User: The target is an AlpA family transcriptional regulator from Pseudomonadota.

Target sequence: MKLIDRKALCAKVPLSDRWILKLESIGRFPKRIVLSPRRVAWDEAEIDAWIESRRQANEKAAAPLASASIRMASGMVSTAIAEL

Starting minibinder: SRARRRAERRIRRTARHTVRLFLRNGVTDISDSIIVDSGRALASQLGRPDLTSVAFDAFEREVARARRQ

Computed backbone of the complex, before any changes:
């Protein structure tokens, strides 16, 4: 198991600290590992798997398995872009 | 940069319109999951996945605005 700190995590994913915490809280991001009261890390393999799952969710070939929420959100966004 | 600021303005404008569309279609309980799914879709569809957090912020702001009204 290879652990990465917040700096290494930010290099791999384009998310602010605020949204990393929010995504974790709603079950949409790998849970942090508390090493000590002031030190946290993530399992790099879990982060890499999360990144791959986001790539697959964005691809048309993976869309048949996308949840109804994702499809609705994507459709509504597409409509907004077209109308503006 | 100018390009980044332009993309951010487009994201904010589009997020506002998207929330209006949700409301018009009867989706009034816009949860954090919907915010996240919408923001990711928006950043991706504009070709700016690097701005995903900006899109999340924009959706969160527009949902909060709608709840105050």

All structures and binding effects discussed here are predicted rather than measured.

Binder Leu42, in helix 2, rests against target Val77 and Ile81. Does L42F make this a weaker binder?

Reply: Yes, it is predicted to be weaker. Phe42 keeps both contacts, but binder Gln45 loses its hydrogen bonds to target Ser74 and Ser78, perhaps displaced by the larger ring. The starting design remains the template, which changes only when a variant improves on it.

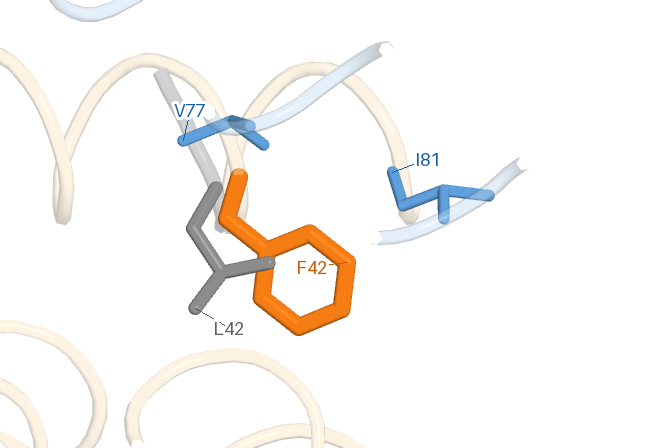
L42F beside target Val77 and Ile81, with the old side chain gray, the new one orange and target residues blue. Here and below, any dashes link polar atoms that lie close in one sampled model; only those that persist from model to model count as bonds in the text.

User: Binder Ser38 grazes target Ala73 and Val77, while Glu60, in helix 3, forms a salt bridge with target Arg18 and touches Trp19. Characterise the binding outcome of S38N with E60R.

Reply: Severely impaired binding is predicted. The model settles on no reliable pose, so the new contacts are unknown. Repulsion between Arg60 and target Arg18 is plausible, but either mutation could be responsible.

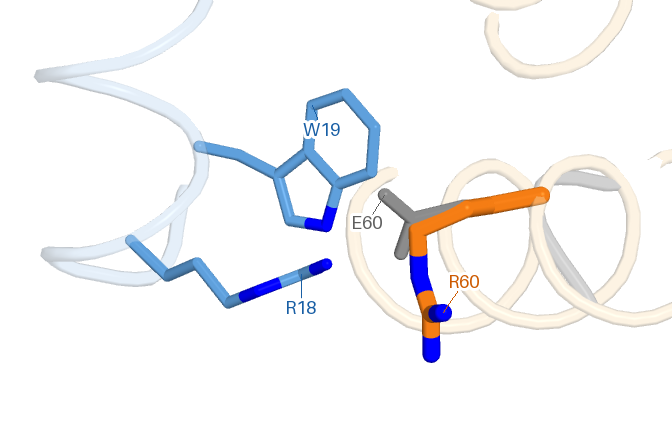
E60R near target Arg18 and Trp19, with the variant laid onto the template's pose.

User: Binder Ser44, in helix 2, only just reaches target Asn58. Is binding diminished in the S44N variant?

Reply: No, predicted binding is about the same. Asn44 gains a hydrogen bond to target Asn58, which may merely replace one to water.

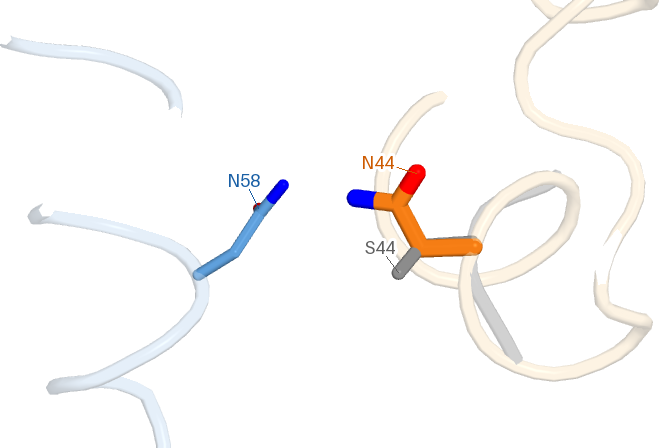
S44N beside target Asn58.

User: Binder Phe56 lies against target Trp19 and Leu23, and Glu60 engages target Arg18 and Trp19. I only have budget for variants that improve binding. Does F56T with E60T qualify?

Reply: It doesn't; predicted binding goes down. Neither threonine keeps a steady contact, binder Asp32 loses its salt bridge to target Lys22, and binder Val36 leaves target Leu23. The threonines are probably too short, though their effects cannot be separated.

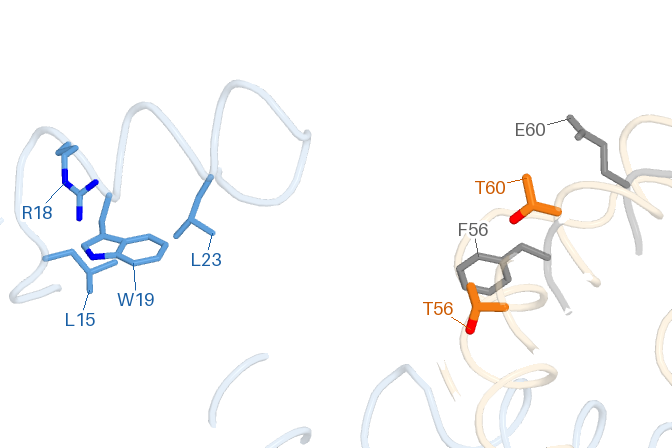
F56T and E60T with target Leu15, Arg18, Trp19 and Leu23.

User: Binder Ala41, in helix 2, sits against target Ser74 and Val77. Say we engineer in A41T. Gain, loss, or no real change in binding?

Reply: A predicted loss. Thr41 keeps only target Val77, and surrounding contacts reshuffle, costing binder Asp37 its hydrogen bond to target Ser69. The space seems too tight for a branched side chain.

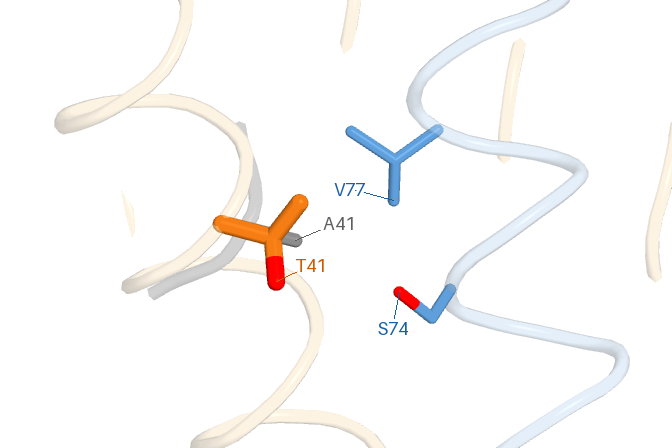
A41T beside target Ser74 and Val77.

User: Binder Arg40, in helix 2, lies against target Arg54, another positive charge. Does R40F weaken binding?

Reply: No, predicted binding is far stronger. Phe40 still touches target Arg54 and also reaches Leu23 and Trp50. It likely relieves charge repulsion while covering a hydrophobic patch. This variant becomes the template.

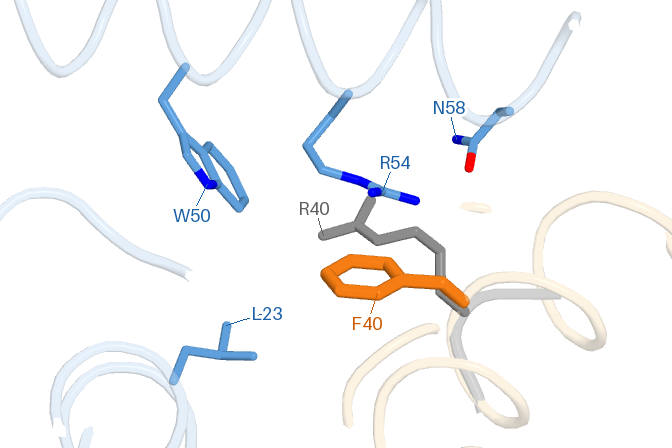
R40F with target Leu23, Trp50, Arg54 and Asn58.

User: Binder Phe56 contacts target Trp19 and Leu23. Characterise the binding outcome of F56Y.

Reply: Greatly impaired binding, in the model. Tyr56 keeps both partners, but binder Phe40 trades target Leu23 and Trp50 for Asn58. Accommodating the added hydroxyl may shift Phe40 off its patch.

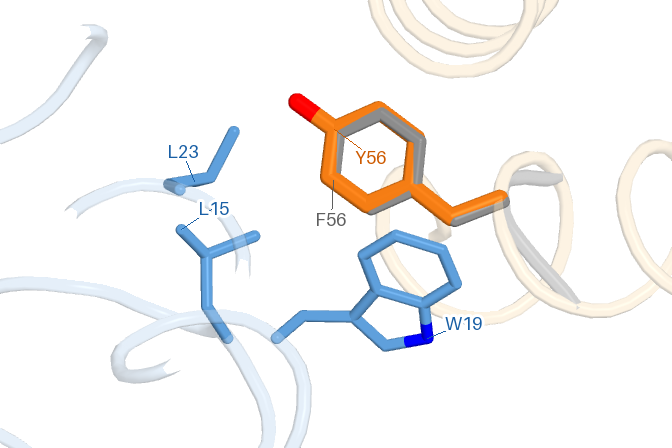
F56Y with target Leu15, Trp19 and Leu23.

User: Binder Thr14, in helix 1, brushes target Ala80, Ile81 and Leu84, and Ser44 now rests on target Asn58. Is binding diminished with T14I plus S44N?

Reply: No; it is predicted to be enhanced. Ile14 settles against target Ile81 and Leu84, and Asn44 stays on target Asn58, although a few contacts lapse, including binder Phe56 with target Leu23. Since S44N alone makes little difference in the starting design, hydrophobic packing by Ile14 is the likelier cause, but it is not tested alone. Both mutations join R40F in the template.

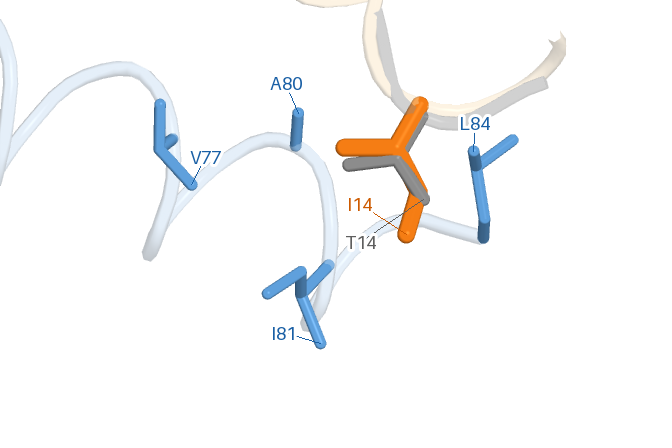
T14I with target Val77, Ala80, Ile81 and Leu84.

User: Binder Ser33, in helix 2, skims target Ile26 and Arg28. Does S33W qualify for my improvements-only budget?

Reply: It doesn't; computed binding is flat. Trp33 leans on both residues, but binder Phe40 loses target Leu23, which may cancel the benefit.

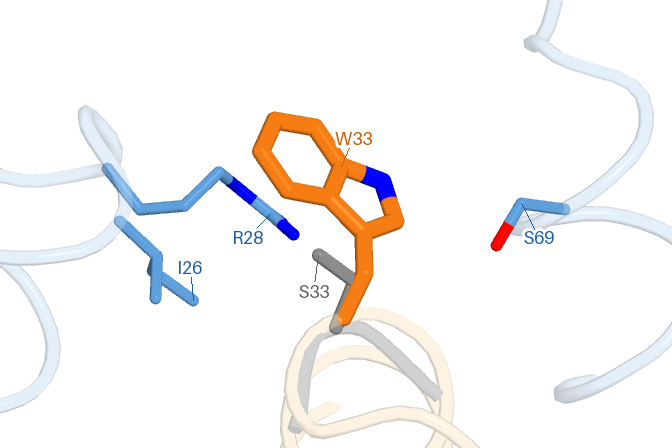
S33W with target Ile26, Arg28 and Ser69.

User: Binder Glu60 pairs with target Arg18 and touches Trp19. Say we introduce E60K. Gain, loss, or no real change?

Reply: A large predicted loss. Lys60 still touches target Trp19, but the salt bridge is gone. This single mutation suggests that the charge facing target Arg18 matters greatly.

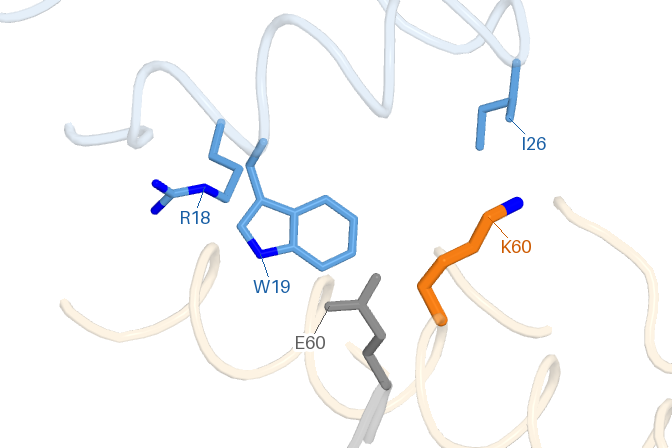
E60K with target Arg18, Trp19 and Ile26.

User: In helix 3, binder Thr52 touches target Leu15, while Asp57 makes a salt bridge to target Arg18 and a hydrogen bond to Trp19. Characterise the outcome of T52N with D57F.

Reply: Predicted binding is badly impaired. Neither new residue holds a steady contact. Phenylalanine cannot replace aspartate's polar bonds, a likely cost, though the lost packing on target Leu15 may also count.

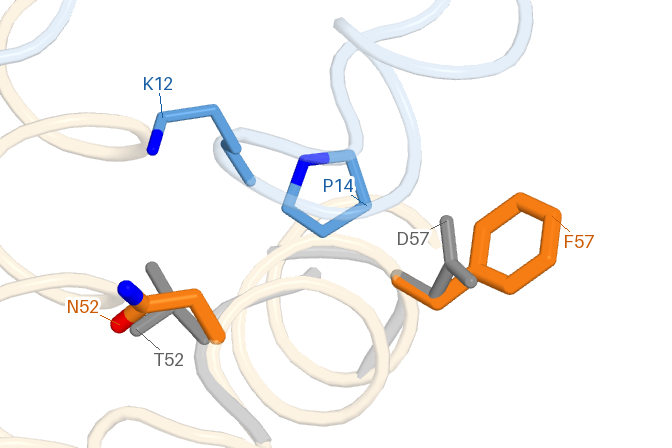
D57F and T52N near target Lys12 and Pro14, with the old binder laid onto the new pose.

User: Binder His17, in helix 1, contacts target Ala80 and Leu84 and hydrogen-bonds to Glu83. Is binding diminished in the H17L variant?

Reply: No, it is essentially unchanged in the prediction. Leu17 keeps only target Leu84, while binder Leu21, Phe22 and Leu42 pick up contacts. Either these compensate or the hydrogen bond is perhaps worth little.

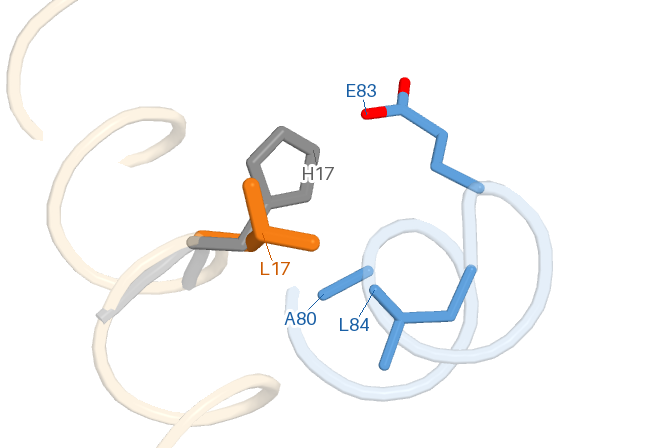
H17L with target Ala80, Glu83 and Leu84.

User: In helix 2, binder Asp37 forms a salt bridge with target Arg28 and a hydrogen bond with Ser69, while Ser38 grazes target Ala73 and Val77. Does D37S with S38D earn a place in my budget?

Reply: It doesn't; predicted binding drops sharply. Ser37 hardly reaches target Arg28, Asp38 meets target Val77, and binder Ala41 loses its packing. The broken salt bridge and a charge pressed against a nonpolar surface could both contribute.

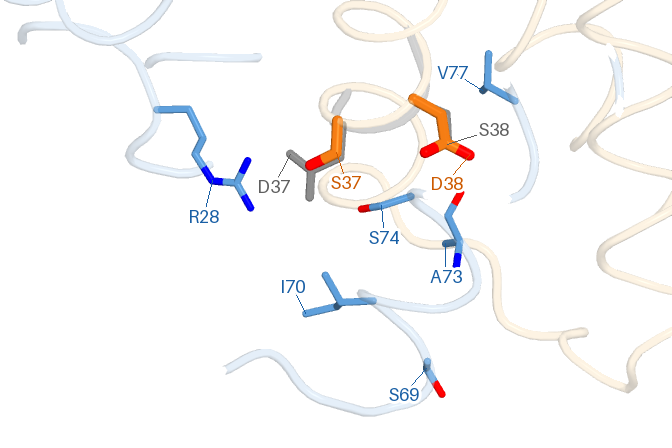
D37S and S38D with target Arg28, Ser69, Ala73 and Val77.

User: Say we engineer in D37I alone, replacing that same partner of target Arg28 and Ser69. Gain, loss, or no real change?

Reply: A loss, by the model. Ile37 lies against target Arg28, Ile70 and Ala73, but both polar bonds disappear, and binder Gln45 loses hydrogen bonds too. Nonpolar contact apparently cannot make up for them.

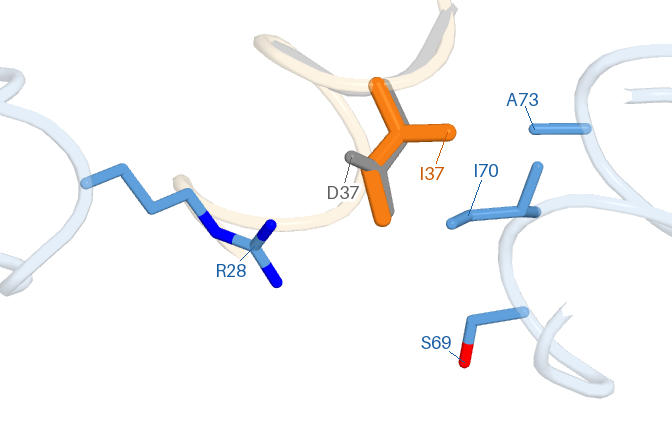
D37I with target Arg28, Ser69, Ile70 and Ala73.

User: Binder Ser33 lightly touches target Ile26 and Arg28, and binder Ser53 hydrogen-bonds to the backbone of target Ser16. Do S33E and S53E make a weaker binder?

Reply: No, expected binding is about unchanged. Glu33 forms a salt bridge with target Arg28. Glu53 keeps the backbone bond, adds another to target Ser16 and touches Leu15 and Trp19, while binder Thr52 loses target Leu15. The cost of stripping water from the glutamates may offset their new contacts.

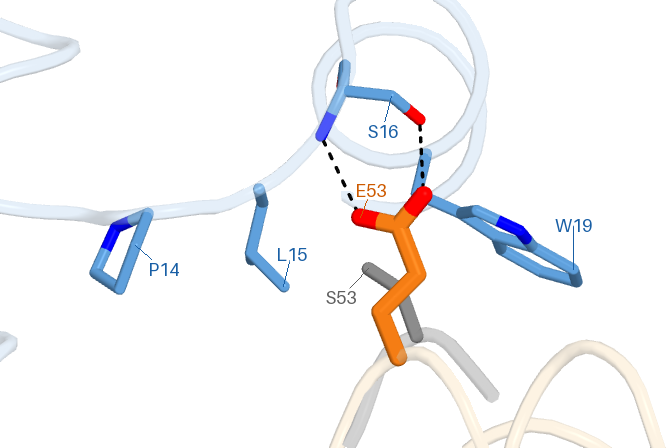
S53E with target Pro14, Leu15, Ser16 and Trp19.

User: Binder Ala41 nestles against target Ser74 and Val77. Characterise the binding outcome of A41S.

Reply: Essentially unchanged binding is predicted. Ser41 only brushes target Ala73, Ser74 and Val77, and binder Gln45 rearranges its hydrogen bonds. Set beside A41T, this suggests that size matters more here than polarity.

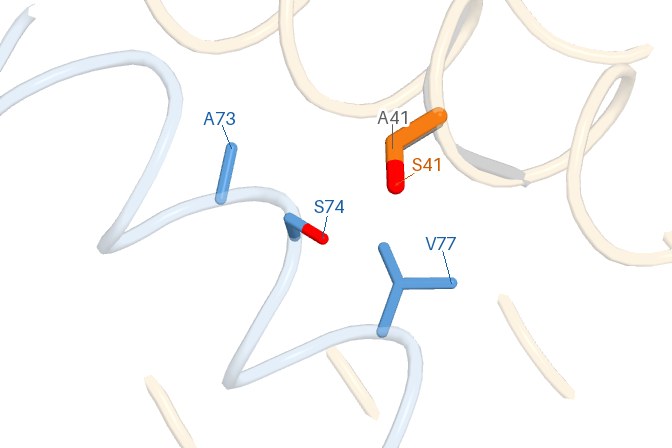
A41S with target Ala73, Ser74 and Val77.

User: Binder Asp37 bonds to target Arg28 and Ser69, and Phe56 rests on target Trp19. Is binding diminished with D37L plus F56R?

Reply: Yes, greatly diminished in the prediction. Leu37 touches target Ser69 and Ile70 with no salt bridge, and Arg56 finds no stable partner. Binder Val36 and Phe40 also leave target Leu23. Each mutation probably removes a useful interaction, but their shares are unknown.

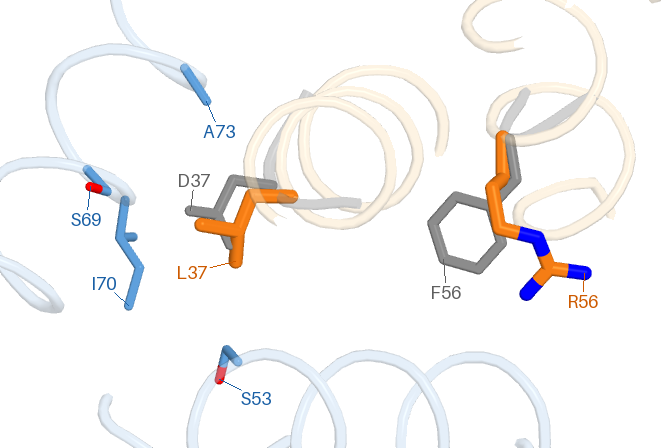
D37L and F56R with target Ser53, Ser69, Ile70 and Ala73, the old binder laid onto the new pose.

User: Binder Asn44 contacts target Asn58, and Pro49, in a loop, grazes target Pro14. Does N44E with P49F qualify for my budget?

Reply: It doesn't; modelled binding goes down. Glu44 still contacts target Asn58, and Phe49 scarcely reaches target Pro14. The contacts do not explain this decline.

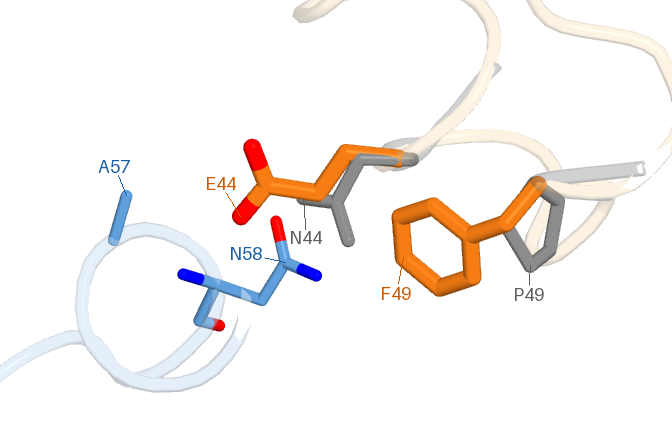
N44E and P49F with target Ala57 and Asn58.

User: Binder Phe40 covers target Leu23, Trp50 and Arg54, while Glu60 pairs with target Arg18 and touches Trp19. Say we introduce F40V and E60Q. Gain, loss, or no real change?

Reply: A large computed loss. Val40 makes no lasting contact, and Gln60 keeps target Trp19 but offers Arg18 only a hydrogen bond. Losing the ring and losing the charge may both matter.

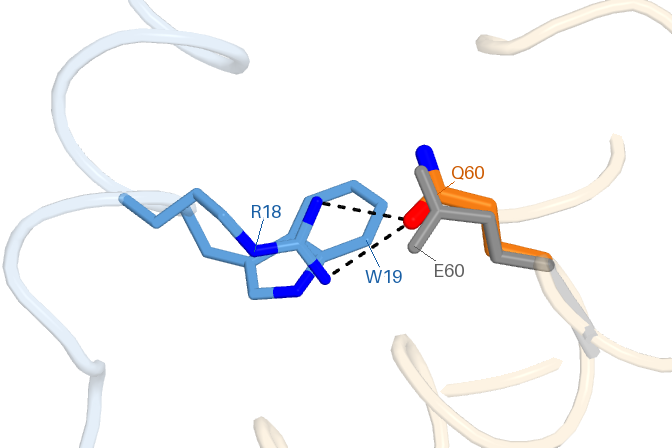
E60Q beside target Arg18 and Trp19.

User: Which design comes out best, and what does this target want from a binder?

Reply: The best carries T14I, R40F and S44N. It is predicted to bind far better than the start, with a confidently modelled interface.

Final sequence: SRARRRAERRIRRIARHTVRLFLRNGVTDISDSIIVDSGFALANQLGRPDLTSVAFDAFEREVARARRQ

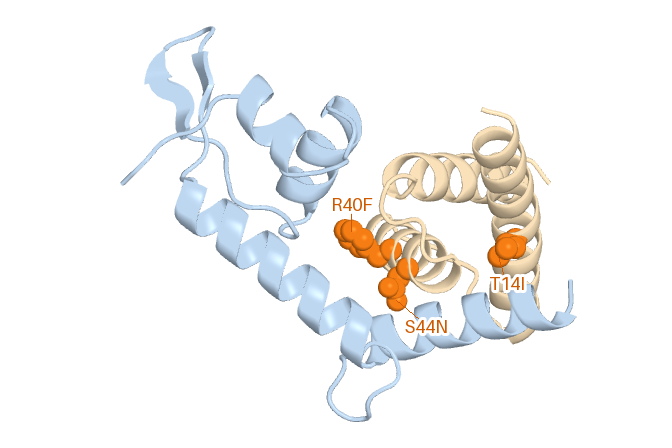
The final complex, with the target pale blue, the binder pale orange and the side chains changed by T14I, R40F and S44N as orange spheres.

The predictions favor hydrophobic anchors combined with well-placed acids. The clearest gain is binder Phe40 against target Leu23, Trp50 and Arg54. Binder Ile14 probably helps by covering target Ile81 and Leu84, and phenylalanine is the best residue tried at binder position 56, beside target Trp19. The acids to keep are binder Asp37, facing target Arg28, and binder Glu60, facing target Arg18. Binder Asp57 likely belongs with them, though it is changed only in a pair.

On the binder, the predictions also favor a small residue at 41, either alanine or serine, and leucine over phenylalanine at 42. Positions 17, 33 and 53 tolerate the substitutions tried, and extra contacts there bring no clear gain. They argue against positive charges facing target Arg18 or Arg54, trading salt bridges for nonpolar contact, and adding bulk or a ring hydroxyl where the fit already appears snug.